# Mutations in a minibinder directed at a DUF5018 domain-containing protein

The starting design was a helical minibinder of 73 residues, modelled against a DUF5018 domain-containing protein from Bacteroidales. All structures and effects on binding described here were computed rather than measured, and may be mistaken.

Target sequence: MKRIKLSDTKWLMLLLMCMPLIASCSKEDLPAYEEAEITKVGAYHRFYSGDKDALTGENIVAEKELDRTNDIDSDNGIATAVFTIPAAGGKFTEAERAKVSLNNLVVYVNISTAARVTPLDGSPKFGVPADWTQEHKYSVMAADGTKKIWTIKVSLNK

Starting design: QLRLVLINFYRGNYDEDEFLERVEKFDLSEEDRKELEILAEAYYYIRVNQHVPYSKKQIRKIMRRLYKKYLKQ

The binder's first helix lay along a target loop, with Leu4, Ile7 and Asn8 against target Thr56 and Arg11 forming a salt bridge with target Asp53. In the second helix, Asp17 and Glu18 paired with target Lys125 and Arg46, respectively. In the third, Tyr44 and Arg47 hydrogen-bonded to the target backbone at Phe126 and Gly127. Each mutant was built on, and compared with, the best design so far, termed the template.

## Arg11 to Phe

Mutating Arg11 to Phe in the first helix was predicted to be damaging. The arginine had paired with target Asp53 and rested against target Leu55, whereas the mutant could not be placed reliably on the target. A phenyl ring offers neither charge nor a hydrogen bond to a carboxylate, which may explain the loss.

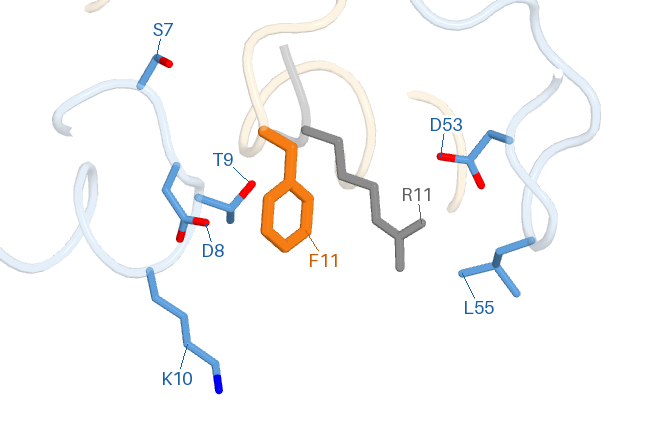
Arg11 to Phe near target Asp53 and Leu55, with the mutant superimposed on the template's pose (old side chain gray, new one orange, target residues blue). These views use one predicted model apiece and draw its polar contacts as dashes; a bond that most other predictions lack is treated as absent in the text.

## Arg11 to His and Asp15 to Leu

Together, Arg11 to His and Asp15 to Leu were predicted to stabilize the complex greatly, and this mutant became the template. The binder settled into a new position, with His11 hydrogen-bonded to target Asp53 and still against Leu55. In the loop after the first helix, Asp15 had only grazed target Arg46, Val128 and Pro129, but leucine nestled against them. This largely nonpolar patch plausibly suited leucine better than a carboxylate, although the gain could not be divided between the mutations.

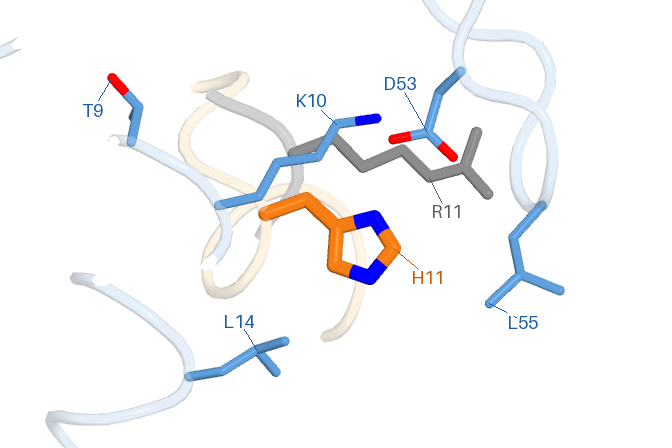
Arg11 to His, shown with target Asp53 and Leu55.

## Val48 to Ser

In the third helix, Val48 to Ser was predicted to destabilize the complex. Valine had lain at the edge of target Phe126 and Gly127. Serine reached Phe126, but the binder moved, and its Glu18 and Tyr44 lost their bonds to target Arg46 and Phe126. A small polar group may have been a poor neighbour for the aromatic ring.

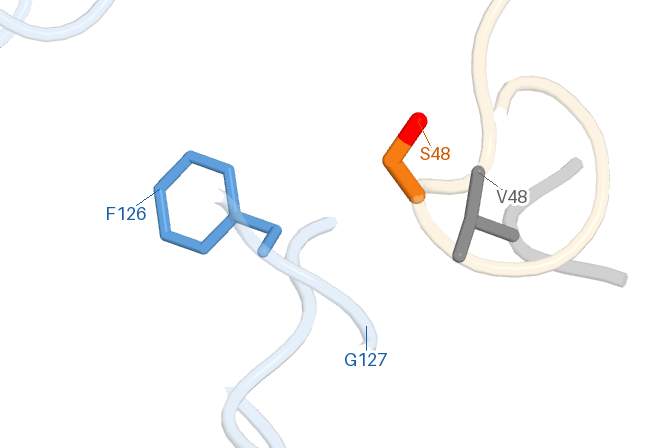
Val48 to Ser beside target Phe126 and Gly127.

## Leu39 to Ile

Leu39 to Ile, also in the third helix, was predicted to be tolerated, but was not retained. Although the binder moved, neither isomer touched the target consistently, so the exchange probably mattered little to the interface.

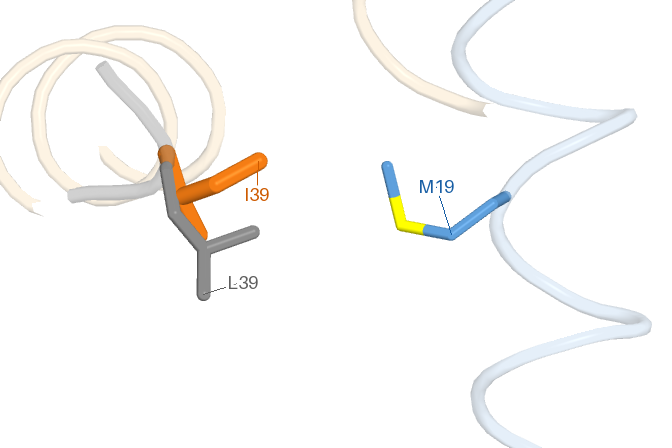
Leu39 to Ile, with target Met19.

## Ile7 to Trp and Gln50 to Ile

Severe damage was predicted for Ile7 to Trp combined with Gln50 to Ile. In the first helix, Ile7 had rested on target Thr56; tryptophan instead reached target Leu12, Met13 and Leu55 and hydrogen-bonded to Asp53, which the binder's His11 and Asn13 released. The bulky indole may have displaced them. However, Ile50, in the loop after the third helix, also lacked the glutamine's hydrogen bond to the target Val117 backbone, so either mutation could have been responsible.

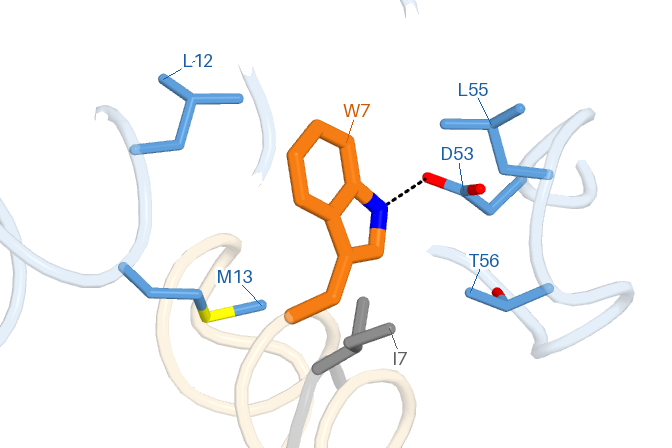
Ile7 to Trp among target Leu12, Met13, Asp53, Leu55 and Thr56.

## Asn49 to Ser and Lys56 to Ile

The pairing of Asn49 to Ser with Lys56 to Ile was predicted to be strongly destabilizing. Loop residue Asn49 had lacked a lasting partner, while serine met target Ile111. In the fourth helix, position 56 exchanged target Pro20 for Ile22. The repositioned binder even gained a salt bridge from its Glu41 to target Arg116, so the contacts did not explain the result.

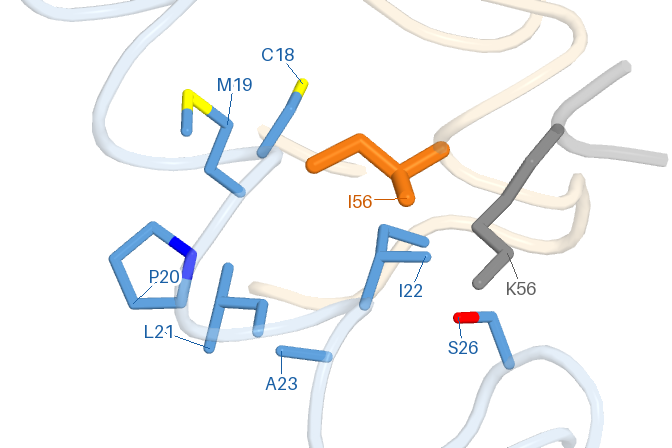
Lys56 to Ile near target Pro20 and Ile22.

## Leu15 to Ala

Shortening the binder's Leu15 to Ala was predicted to be highly damaging. Leucine had covered target Arg46, Val128 and Pro129, and without it no dependable binding arrangement emerged. A methyl group was presumably too small to fill this patch, suggesting that the loop needed nonpolar bulk and not merely the removal of the original aspartate.

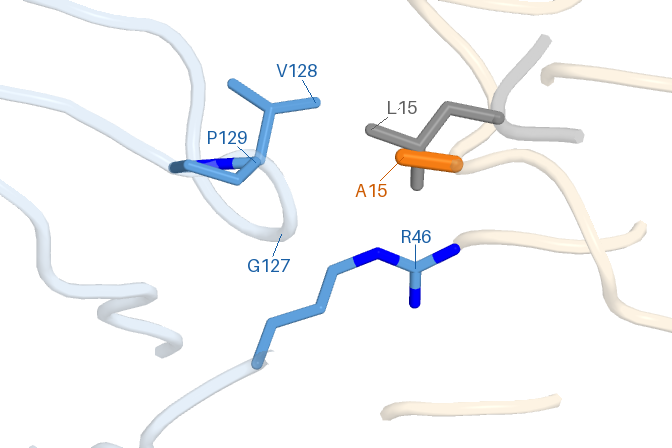
Leu15 to Ala facing target Arg46, Val128 and Pro129.

## Tyr44 to Asp

Tyr44 to Asp, in the third helix, was predicted to destabilize the complex severely. Tyrosine had lain against target Lys125 and hydrogen-bonded to the Phe126 backbone. Aspartate formed a salt bridge with Lys125, but the binder's Asp17 lost its own. The mutation therefore appeared to trade one ion pair for another while sacrificing the ring's surface and hydrogen bond.

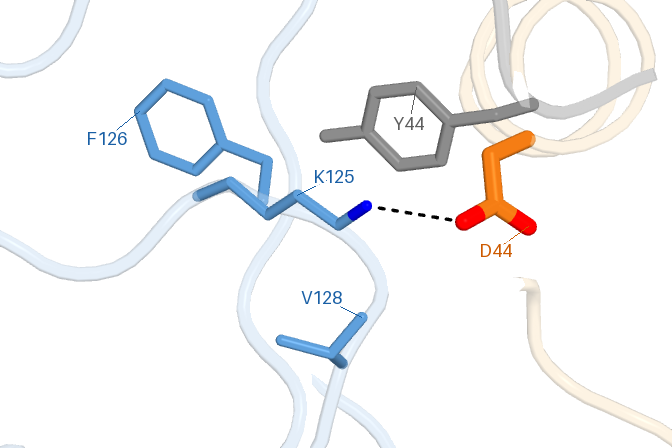
Tyr44 to Asp with target Lys125, Phe126 and Val128.

## Tyr14 to Arg

A large destabilization was predicted for Tyr14 to Arg, in the binder's first loop. Tyrosine had brushed target Arg46 and Glu58, whereas arginine found no regular partner. Its neighbours were also disturbed: Asn13 left target Asp53, and Leu15 left target Val128 and Pro129. Repulsion from target Arg46 may have pushed the loop out of place.

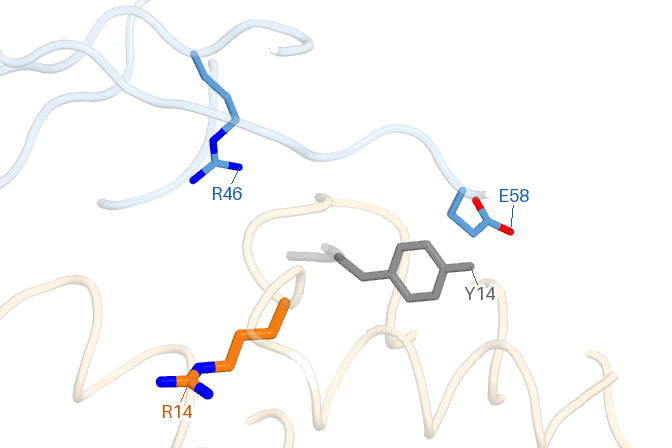
Tyr14 to Arg near target Arg46 and Glu58.

## His11 to Leu and Val48 to Ala

Combining His11 to Leu with Val48 to Ala was predicted to be very damaging. Leucine could not reproduce the histidine's hydrogen bond to target Asp53 and lost touch with Leu55. Alanine met target Phe126, but the binder's Glu18 and Tyr44 lost the same bonds as with Ser48. Both mutations may have contributed, since each echoed an earlier setback: a nonpolar residue at 11 and a smaller one at 48.

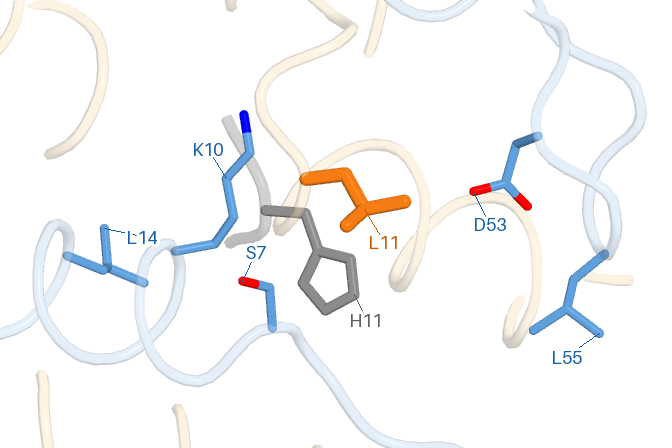
His11 to Leu beside target Asp53 and Leu55.

## Leu15 to Ala and Ile46 to Phe

The mutant carrying Leu15 to Ala and Ile46 to Phe was predicted to be severely destabilized. In the template, loop residue Leu15 had covered the patch around target Val128, and third-helix Ile46 had touched target Leu16 and Met19. The mutant had no trustworthy placement. Because Ala15 alone had done the same, the effect of phenylalanine remained unknown.

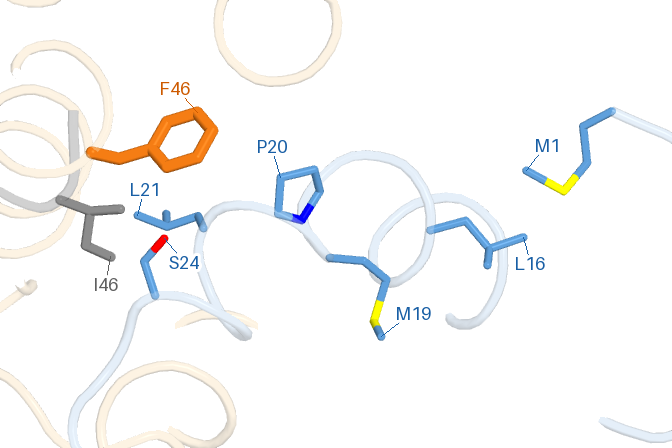
Ile46 to Phe near target Leu16 and Met19.

## Tyr10 to Leu and Tyr14 to Ile

Tyr10 to Leu with Tyr14 to Ile was predicted to be advantageous, and this mutant became the template. In the first helix, Tyr10 had skimmed target Thr9 and Lys10, and leucine made no persistent contact. In the loop, Ile14 only grazed target Arg46. Any benefit was probably indirect: the smaller side chains may have let the binder reseat, with its Leu4 meeting target Thr56, Asn8 bonding to Glu58 and the Gly12 backbone bonding to Arg46. In exchange, binder Leu15 left target Pro129, and Glu18 lost its salt bridge. Neither mutation was tested alone.

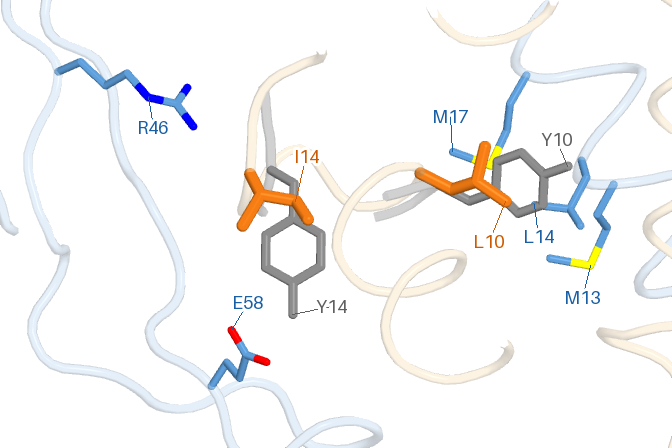
Tyr10 to Leu and Tyr14 to Ile, with target Met13, Leu14, Met17, Arg46 and Glu58.

## Arg47 to Ile and Met63 to Ala

The prediction for Arg47 to Ile with Met63 to Ala was that they destabilized the complex. In the third helix, Arg47 had hydrogen-bonded to the target Gly127 backbone, and in the fourth, Met63 had touched target Leu15. Neither replacement stayed in contact, consistent with the loss of a donor at one site and of nonpolar reach at the other. Their separate costs were unresolved.

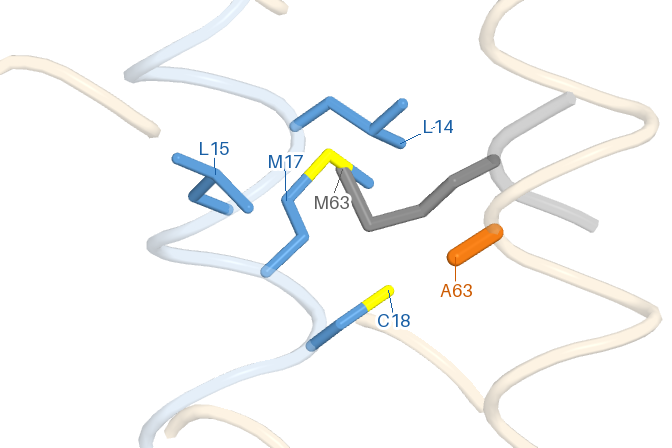
Met63 to Ala near target Leu14, Leu15, Met17 and Cys18.

## Gly12 to Arg and Met63 to Tyr

Gly12 to Arg and Met63 to Tyr were jointly predicted to be tolerated, leaving the template unchanged. Loop position 12 kept its hydrogen bond to target Arg46, presumably because that bond used the binder's backbone. Tyr63 met target Met17 instead of Leu15, so a large side chain still linked the fourth helix to a nonpolar surface.

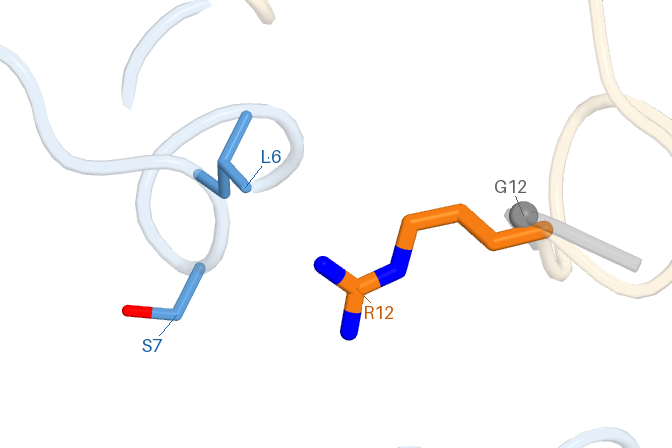
Gly12 to Arg, with target Leu6 and Ser7.

## Ile7 to Leu and Val48 to Met

Ile7 to Leu with Val48 to Met was predicted to have a neutral effect and was not carried forward. In the first helix, leucine only brushed target Thr56, where isoleucine had covered Leu55 and Thr56. In the third, methionine lay more fully against target Phe126 and Gly127 than valine had. A loss and a gain may have cancelled, or both mutations may have mattered little.

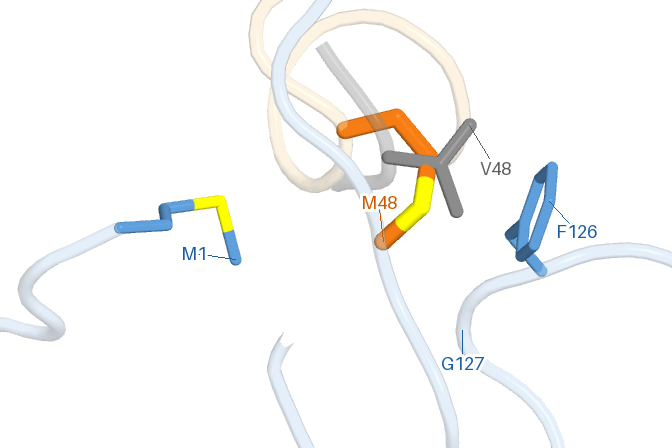
Val48 to Met against target Phe126 and Gly127.

## Glu16 to Gln

In the second helix, Glu16 to Gln was predicted to stabilize the complex, and it was retained. Glutamate had made no lasting contact, and glutamine merely approached target Lys125. Elsewhere, binder Val48 closed on target Phe126, and Arg47 paired with target Glu63 while nearing the like-charged Arg46; Gln50 left target Val117. Removing a charge from the binder's acidic stretch may have eased internal repulsion, but the residue's own contacts did not account for the gain.

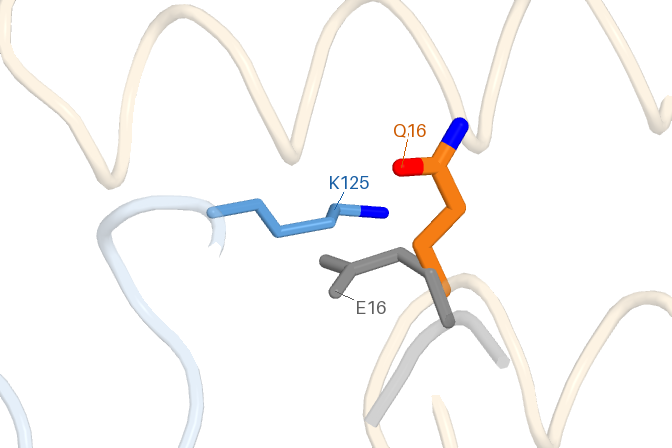
Glu16 to Gln near target Lys125.

## The resulting design

The best design carried Tyr10 to Leu, Arg11 to His, Tyr14 to Ile, Asp15 to Leu and Glu16 to Gln. Its interface was modelled with confidence, and the complex was predicted to be far more stable than the starting one.

Final design: QLRLVLINFLHGNILQDEFLERVEKFDLSEEDRKELEILAEAYYYIRVNQHVPYSKKQIRKIMRRLYKKYLKQ

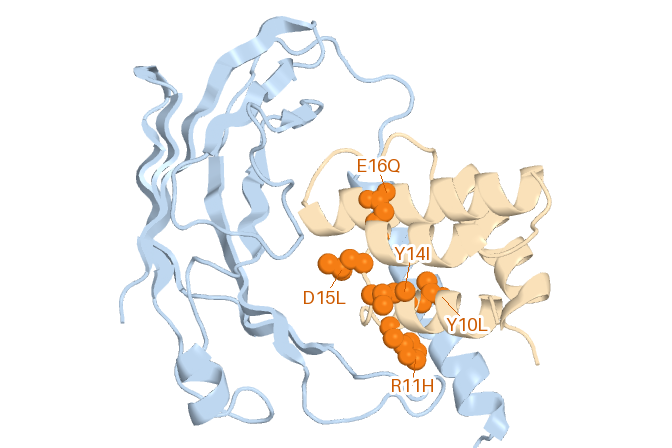
The whole final complex, with the target pale blue, the binder pale orange and the mutated side chains as orange spheres.

## What the predictions favored

The predictions favored a hydrogen-bond donor at binder position 11, such as histidine, facing target Asp53, and a leucine-sized nonpolar residue at 15 against target Arg46 and Val128. They also favored Tyr44 against target Lys125 and Phe126, and a nonpolar residue at least as large as valine at 48. Glutamine was preferred to glutamate at 16. With less certainty, since these were changed in pairs, they favored aliphatic residues at 7, 10 and 14, arginine at 47 and a large side chain at 63.

The changes to avoid were a nonpolar residue at 11, alanine at 15, arginine at 14, aspartate at 44 and a smaller side chain at 48. New contacts were not enough in themselves, particularly when they came at the expense of the binder's hold on target Asp53 or the Lys125 to Val128 loop.